Nanobody edits against a Candidatus Altarchaeota DNA-directed RNA polymerase

The target is a DNA-directed RNA polymerase from Candidatus Altarchaeota, possibly just one domain of it: MSDEDLNTNNITIDESGKSVTVRVNPKLYKVHVIMRAADELIDDNHIIINGDPEKSIIVKFISKKDEVTREELLKTAYEFNTLLVAISGKG

The starting binder is a 118-residue nanobody: EVQLVESGGGLVQPGGSLTLSCAASGFTFSNYDMAWYRQAPGKKRELVAGVSGSGIILYMDSVKGRFTISRDNAKNSVYLQMNSLRAEDTAVYYCAAHDTYSPGKLYWGQGTLVTVSS

A model of the two together, with the target as the first chain:
Amino acid sequence: MSDEDLNTNNITIDESGKSVTVRVNPKLYKVHVIMRAADELIDDNHIIINGDPEKSIIVKFISKKDEVTREELLKTAYEFNTLLVAISGKG
Amino acid sequence: EVQLVESGGGLVQPGGSLTLSCAASGFTFSNYDMAWYRQAPGKKRELVAGVSGSGIILYMDSVKGRFTISRDNAKNSVYLQMNSLRAEDTAVYYCAAHDTYSPGKLYWGQGTLVTVSS
Repeated sequence: MSDEDLNTNNITIDESGKSVTVRVNPKLYKVHVIMRAADELIDDNHIIINGDPEKSIIVKFISKKDEVTREELLKTAYEFNTLLVAISGKG
Repeated sequence: EVQLVESGGGLVQPGGSLTLSCAASGFTFSNYDMAWYRQAPGKKRELVAGVSGSGIILYMDSVKGRFTISRDNAKNSVYLQMNSLRAEDTAVYYCAAHDTYSPGKLYWGQGTLVTVSS
């Protein structure tokens, strides 16, 4: 299994450095789980969700800060992935 | 008990528009995530659009730019405005709700038929 198959390999930071995108497999996480996880991060981010239900759901977090670091964007993506697991496992 | 009732389906020409409505009862509406799904003959039910309790909106790529989901918490209702309709949008459309205090449960309406045909 390549590193590209790991959950962390589904994270992309925009070339501008202002947003992070997380690709979610809709066969692993139902839409309500994705929305609840994203909802926990709405205070600090503008959130755009799009996707193809046969392939992937794309969640884009655009930081509300004027200056955001790559580390901060990665933390947002990791927190989102953690929330997906937590919400899905807790029901 | 949770009840979801869809309405607004019908026959429409390609390029036309329809508004679907879903009236909800039996729960505190503002605490629920709402979604529209559709199922064409011989196909799996697929997600179309969703809106969270806090207002986060999701669209699938097949409908992005043509469909608009909205909710009205005062009327306990969710809507799907469908513009620029195409033959491939023909399906039974279902309203869905996630019960925030009963983990993992999706509630479904009975569906409303949308037919896009010349």

The site combines a helical stretch of the target, from V31 to I42, with a strand and loop running from I47 to E54. Numbering is sequential along each chain, with no antibody scheme, and residues belong to the binder unless marked as the target's.

At the start, CDR2 spans helix and strand. S54 hydrogen bonds to target D39, I56 rests against target A38, D39, I42, I47 and I49, and Y59 pairs backbone to backbone with target I49 and G51. Framework residues M60 and D61 meet the target loop, while H98 in CDR3 hydrogen bonds to target H32.

All structures and binding effects here are computed, not measured. Each mutant is made from, and compared with, the best design so far, called the incumbent.

1. The binder with D33E, S54D, I56L and G104N is a weaker predicted hit than the starting design. It has no reliable pose, so only the old contacts offer clues. D33 in CDR1 and G104 in CDR3 only graze the target, but S54 hydrogen bonds to target D39. An aspartate there would put two carboxylates together, a plausible cost that these combined edits cannot isolate.

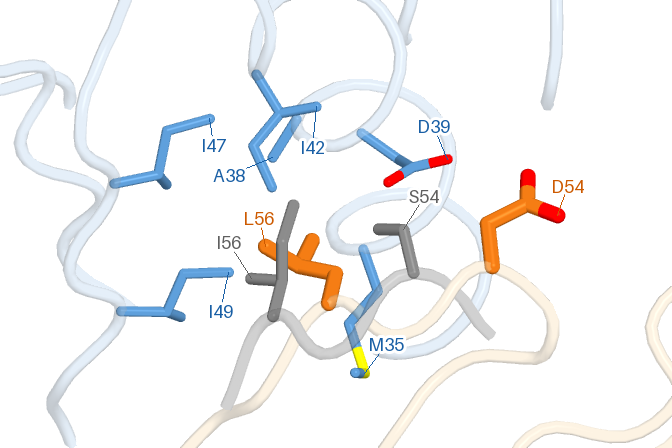
I56L and S54D near target D39, I42 and I49, with old side chains in gray, new ones in orange and target residues in blue. Here and below, any dashes link polar atoms that lie close in one sampled model; the text follows the consensus of the predictions, so the two can differ.

2. Think of I56L alone as a predicted upgrade to binding. Leucine keeps the same partners, target A38, D39, I42, I47 and I49, and nearby L58 gains packing on target M35. Moving the side-chain branch away from the backbone may let CDR2 settle better on this largely hydrophobic patch. L56 is carried forward, and evidently does not by itself explain the first mutant's loss.

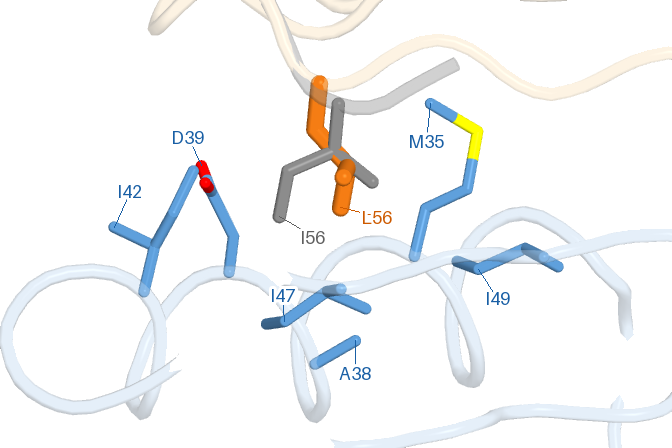
I56L among target M35, A38, D39, I42, I47 and I49.

3. The mutant with L56Y and H98Q is predicted to be strongly affinity-lowering. Its placement on the target is uncertain. Tyrosine may be too bulky for the patch leucine occupies between helix and strand, while glutamine removes the ring that packs against and hydrogen bonds to target H32. Either could be responsible.

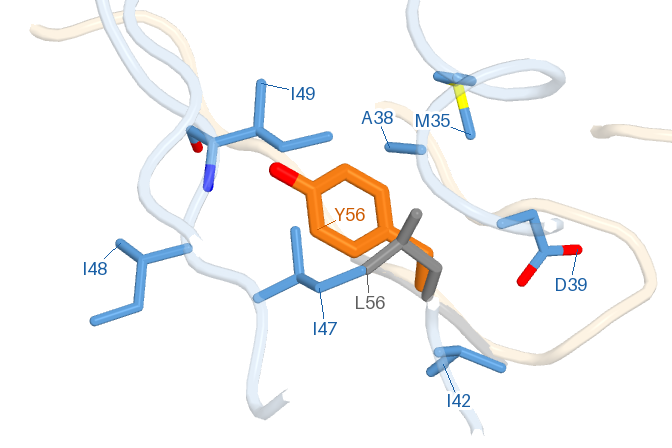
L56Y laid onto the earlier design's pose, near target A38, I42, I47 and I49.

4. Once S52D and T100V are made, the binder is expected to grip far more loosely than the incumbent. Beforehand, S52 in CDR2 brushes target M35 and D39, and T100 in CDR3 leans on target R36. No dependable structure emerges, but repulsion between the new aspartate and target D39 is a reasonable guess.

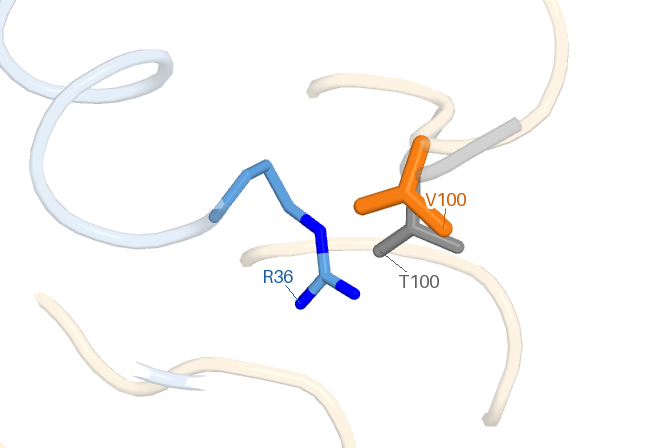
T100V laid onto the earlier design's pose, beside target R36.

5. Combining D33V, V51L, L56W and T100K yields a binder predicted to grip less firmly than the incumbent. D33 and V51 make only marginal contact, and the new contacts are unresolved. Tryptophan could crowd the patch that L56 fills, and lysine at 100 would bring a positive charge toward target R36.

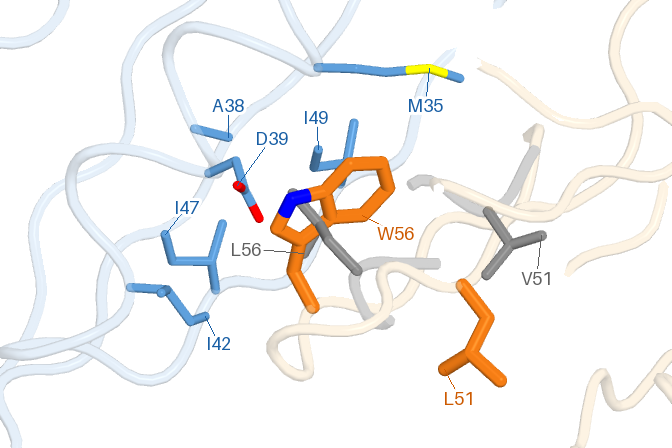
L56W and V51L near target M35, A38, I42 and I49.

6. The binder with S54G, I57T, H98D and P103L is a weaker computed hit than the incumbent. I57 and P103 sit at the fringe of the interface, whereas S54 and H98 hydrogen bond to target D39 and H32, respectively. Replacing those polar side chains may be the cost, though there is no trustworthy pose to check.

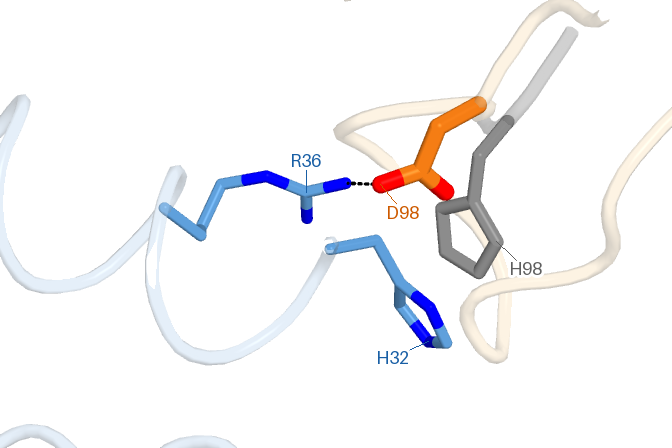
H98D beside target H32 and R36.

7. Think of D33Q with S52H as a large downgrade to predicted binding. D33 lies at the edge of target R36, and S52 lightly touches target M35 and D39. The mutant cannot be placed with confidence. Histidine may need more room than the helix allows, and glutamine gives up any charge attraction to the arginine.

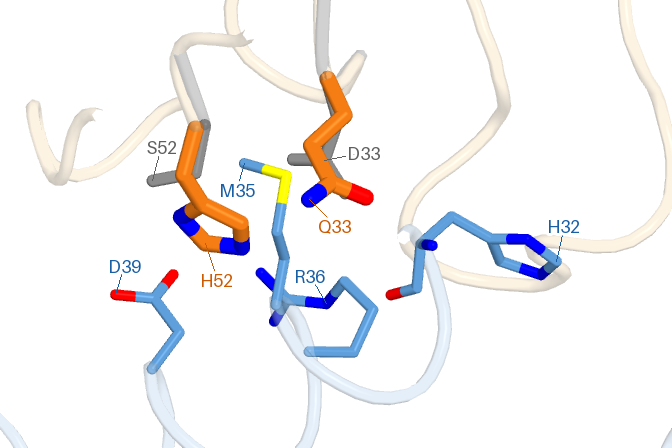
S52H and D33Q laid onto the earlier design's pose, near target H32, M35, R36 and D39.

8. The mutant with D33N, S54G, L56K and I57V is modelled as strongly affinity-lowering. D33 and I57 are peripheral, so suspicion falls on the other positions, although the binding geometry is unclear. Lysine puts a charge against target I42, I47 and I49, where shedding water would be costly, and glycine removes the hydroxyl facing target D39.

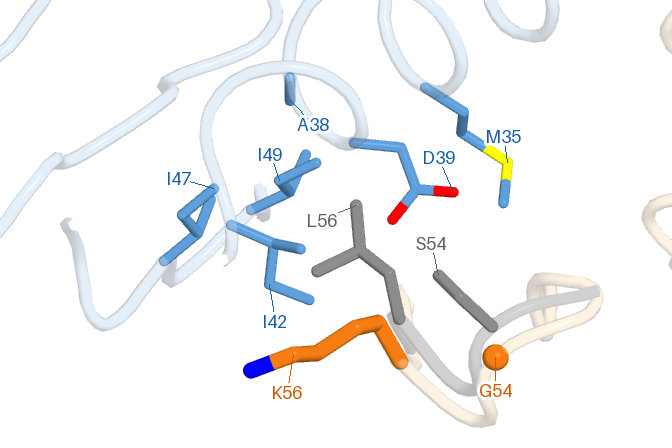
L56K and S54G laid onto the earlier design's pose, near target D39, I42, I47 and I49.

9. With L56V and L58S made, the predicted grip is much looser than the incumbent's. L56 covers the patch between helix and strand, and L58 lies on target M35 and I49. The new contacts cannot be read reliably, but shortening both leucines and making one polar probably strips away useful hydrophobic packing.

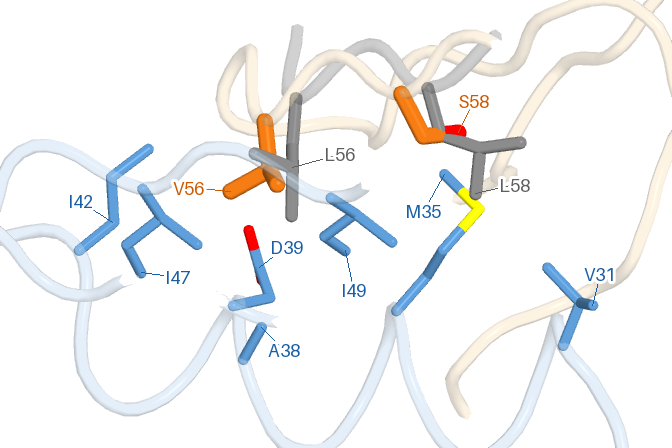
L56V and L58S facing target V31, M35, I42 and I49.

10. Making G50F, L56W, I57L and L58W yields a binder expected to grip far less firmly than the incumbent. No convincing pose is found. G50 already skims target M35 with no side chain, and L56 and L58 are already packed against the target, so large aromatics at these positions probably overfill the space.

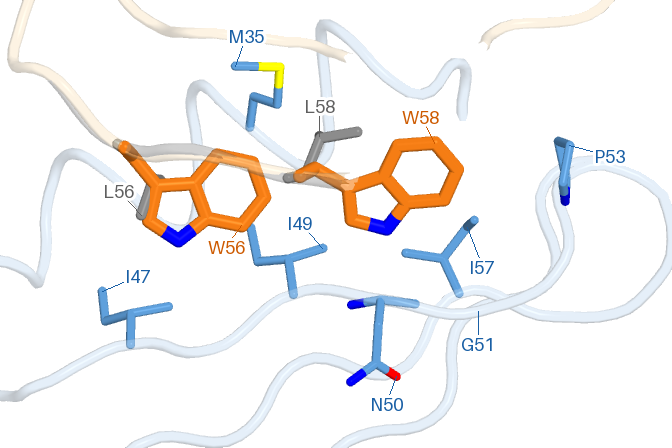
L56W and L58W laid onto the earlier design's pose, near target M35, I47, I49 and P53.

11. The binder with G53I and I57T is a much stronger predicted hit than the incumbent. G53 has no steady contact, whereas I53 just reaches target R36 and D39. Position 57 grazes target I49 both before and after, and packing on target I42 passes from L56 to S54. These small changes do not explain so large a gain, though an altered CDR2 conformation might. Both edits are carried forward.

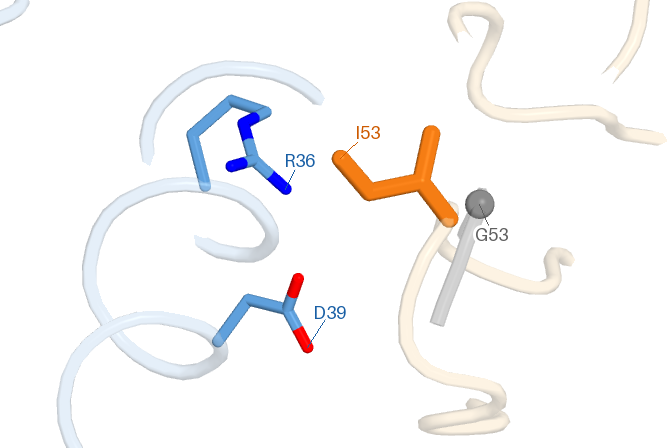
G53I beside target R36 and D39.

12. Think of S54G alone as a major downgrade to computed binding. Serine hydrogen bonds to target D39 and packs against target I42. Glycine still bonds to that aspartate through its backbone, but loses the packing. This isolated edit suggests that the small side chain matters, through its contacts or by making the loop less flexible than glycine does.

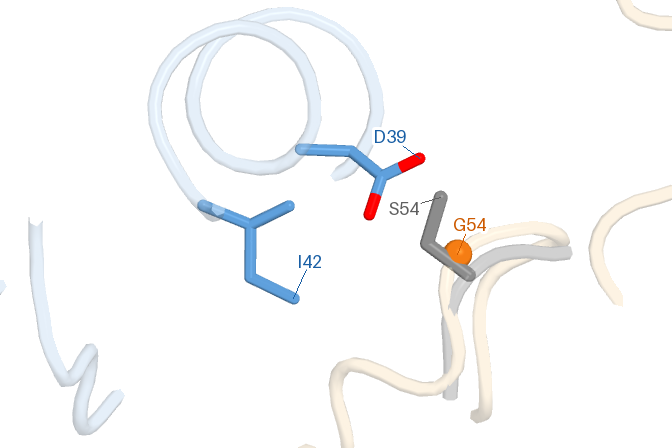
S54G beside target D39 and I42.

13. The mutant with D33F, D99N, T100V and P103L is predicted to be affinity-enhancing. In the incumbent, D33 now touches target M35 and forms a salt bridge with target R36. Phenylalanine trades that bridge for packing across target V31, H32 and M35. In CDR3, N99 comes within reach of target H32, V100 keeps the packing on target R36 and adds a backbone hydrogen bond to it, and L103 settles on target V33 and I87, where proline only brushed target G91.

Elsewhere, L47 gains target P53, and I53 and S54 engage target D39 more closely. S54 loses target I42, while L56's packing and Y59's backbone bond with target I49 disappear. Broader nonpolar coverage of the helix plausibly outweighs those losses, but no single edit can take the credit. All four are carried forward.

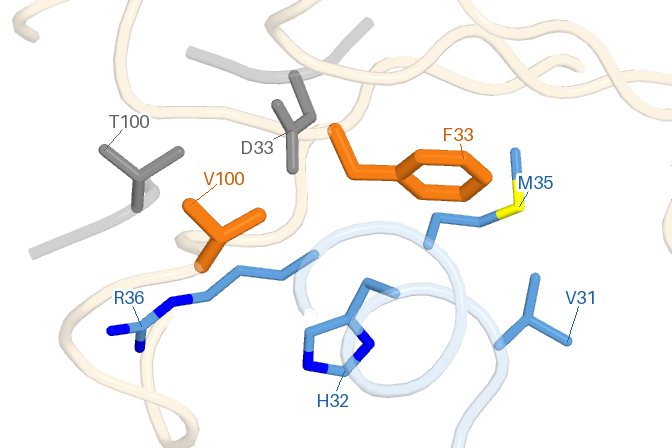
D33F and T100V against target V31, H32, M35 and R36.

14. Once F33D, I53S, H98D and N99G are made, the binder is predicted to hold on far more loosely than the incumbent. The pose shifts. Aspartate at 33 barely reaches the helix that phenylalanine covered, S53 lacks the backbone bond to target D39, and D98 still touches target H32 but loses the hydrogen bond. Target R36 gains a salt bridge from D98 and a backbone bond from G99, which apparently cannot make up the difference.

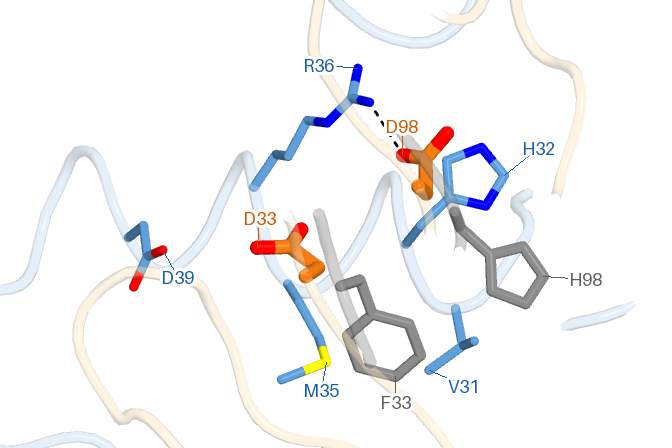
F33D and H98D near target V31, H32, M35 and R36.

15. Combining S52R, I53E, L58M and N99Y yields a far less firm modelled grip than the incumbent's. The binder adopts a different pose, abandoning the hydrogen bonds from S52 and I53 to target D39. R52 bonds to the backbone of target E40, E53 pairs with target K75 but sits near the like-charged target E79, M58 moves to target E40, L83 and I87, and Y99 grazes target T82. The long, charged CDR2 side chains may not fit the original site.

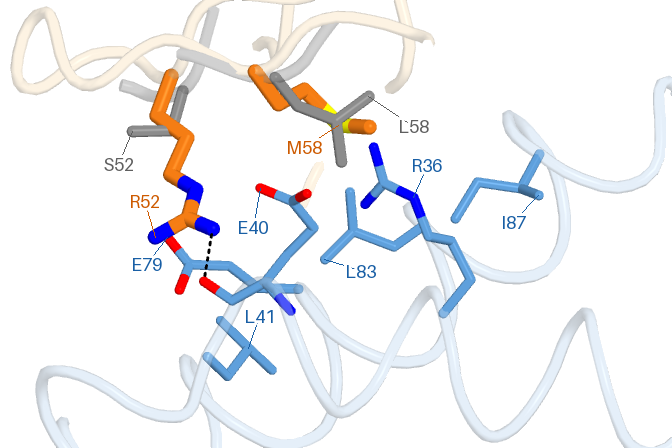
L58M and S52R near target E40, L83 and I87, with the old binder laid onto the new pose.

16. The binder with S52T, I53L, L56I and L58V is a much weaker predicted hit than the incumbent. T52 and L53 preserve the hydrogen bonds to target D39, and I56 even adds target I49. However, the shorter V58 keeps only target M35 and I49, losing target P53 and I57. Packing also disappears between S54 and target D39, and between L103 and target V33. Lost reach at 58 and the reversal of I56L are both plausible causes, conservative as the edits look.

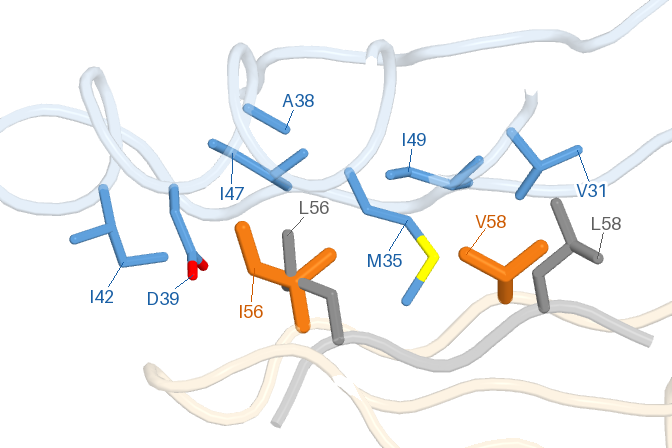
L56I and L58V among target V31, M35, I42, I47 and I49.

17. Think of L58I with K105L as an upgrade to modelled binding. I58 keeps target M35, I49, P53 and I57 and adds target V31, while S54 regains target I42. Position 105 in CDR3 has no steady target contact with either side chain. A better fit at 58 is the natural reading, though an indirect effect of K105L cannot be excluded. Both edits are kept.

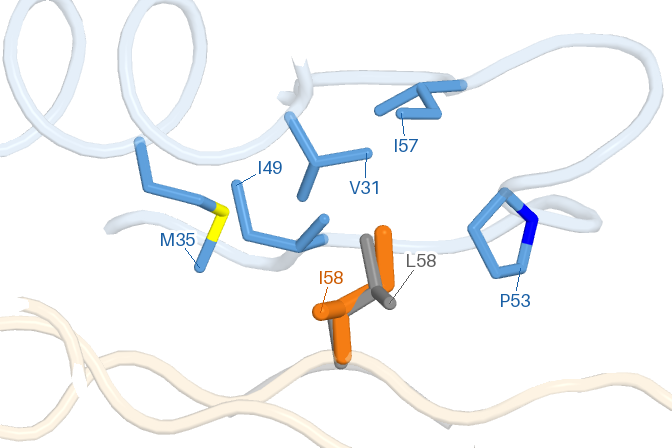
L58I among target V31, M35, I49, P53 and I57.

The best design overall is mutant 17, which carries D33F, G53I, I56L, I57T, L58I, D99N, T100V, P103L and K105L. Its interface is confidently modelled, and it is predicted to bind far better than the start: EVQLVESGGGLVQPGGSLTLSCAASGFTFSNYFMAWYRQAPGKKRELVAGVSISGLTIYMDSVKGRFTISRDNAKNSVYLQMNSLRAEDTAVYYCAAHNVYSLGLLYWGQGTLVTVSS

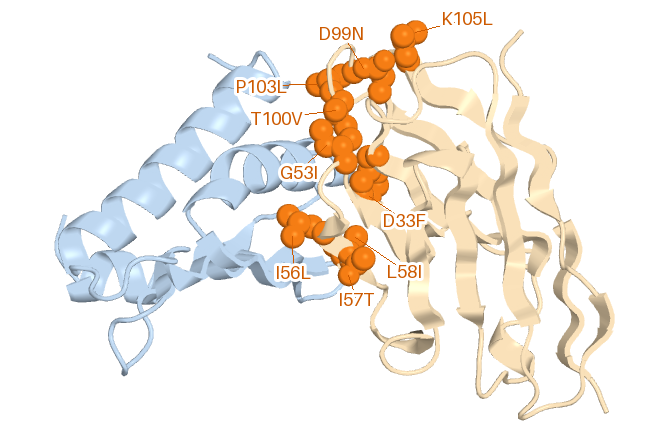
The whole final complex, with the target in pale blue, the binder in pale orange and side chains that differ from the start as orange spheres.

For this target, the predictions favor medium-sized aliphatic side chains at the center of CDR2: leucine at 56 against target A38, I42 and I47, and isoleucine at 58 against target V31, M35, I49, P53 and I57. Beside them, target D39 takes hydrogen bonds from the small serines at 52 and 54 and from the backbone of I53. The evidence is cleanest for L56 and S54, which are each tested alone.

Along the helix, the favored combination has F33 over target V31, H32 and M35, H98 against target H32, V100 and Y101 on target R36, and L103 reaching target V33 and I87. Framework L47 and M60 cover target P53.

The predictions argue against glycine at 54 and, less directly because the edits come in groups, against acidic residues near target D39, bulky residues at 52, aromatics or lysine at 56, and shrinking or greatly enlarging 56 and 58. They also favor keeping the nonpolar cover on the helix over trading it for a salt bridge to target R36.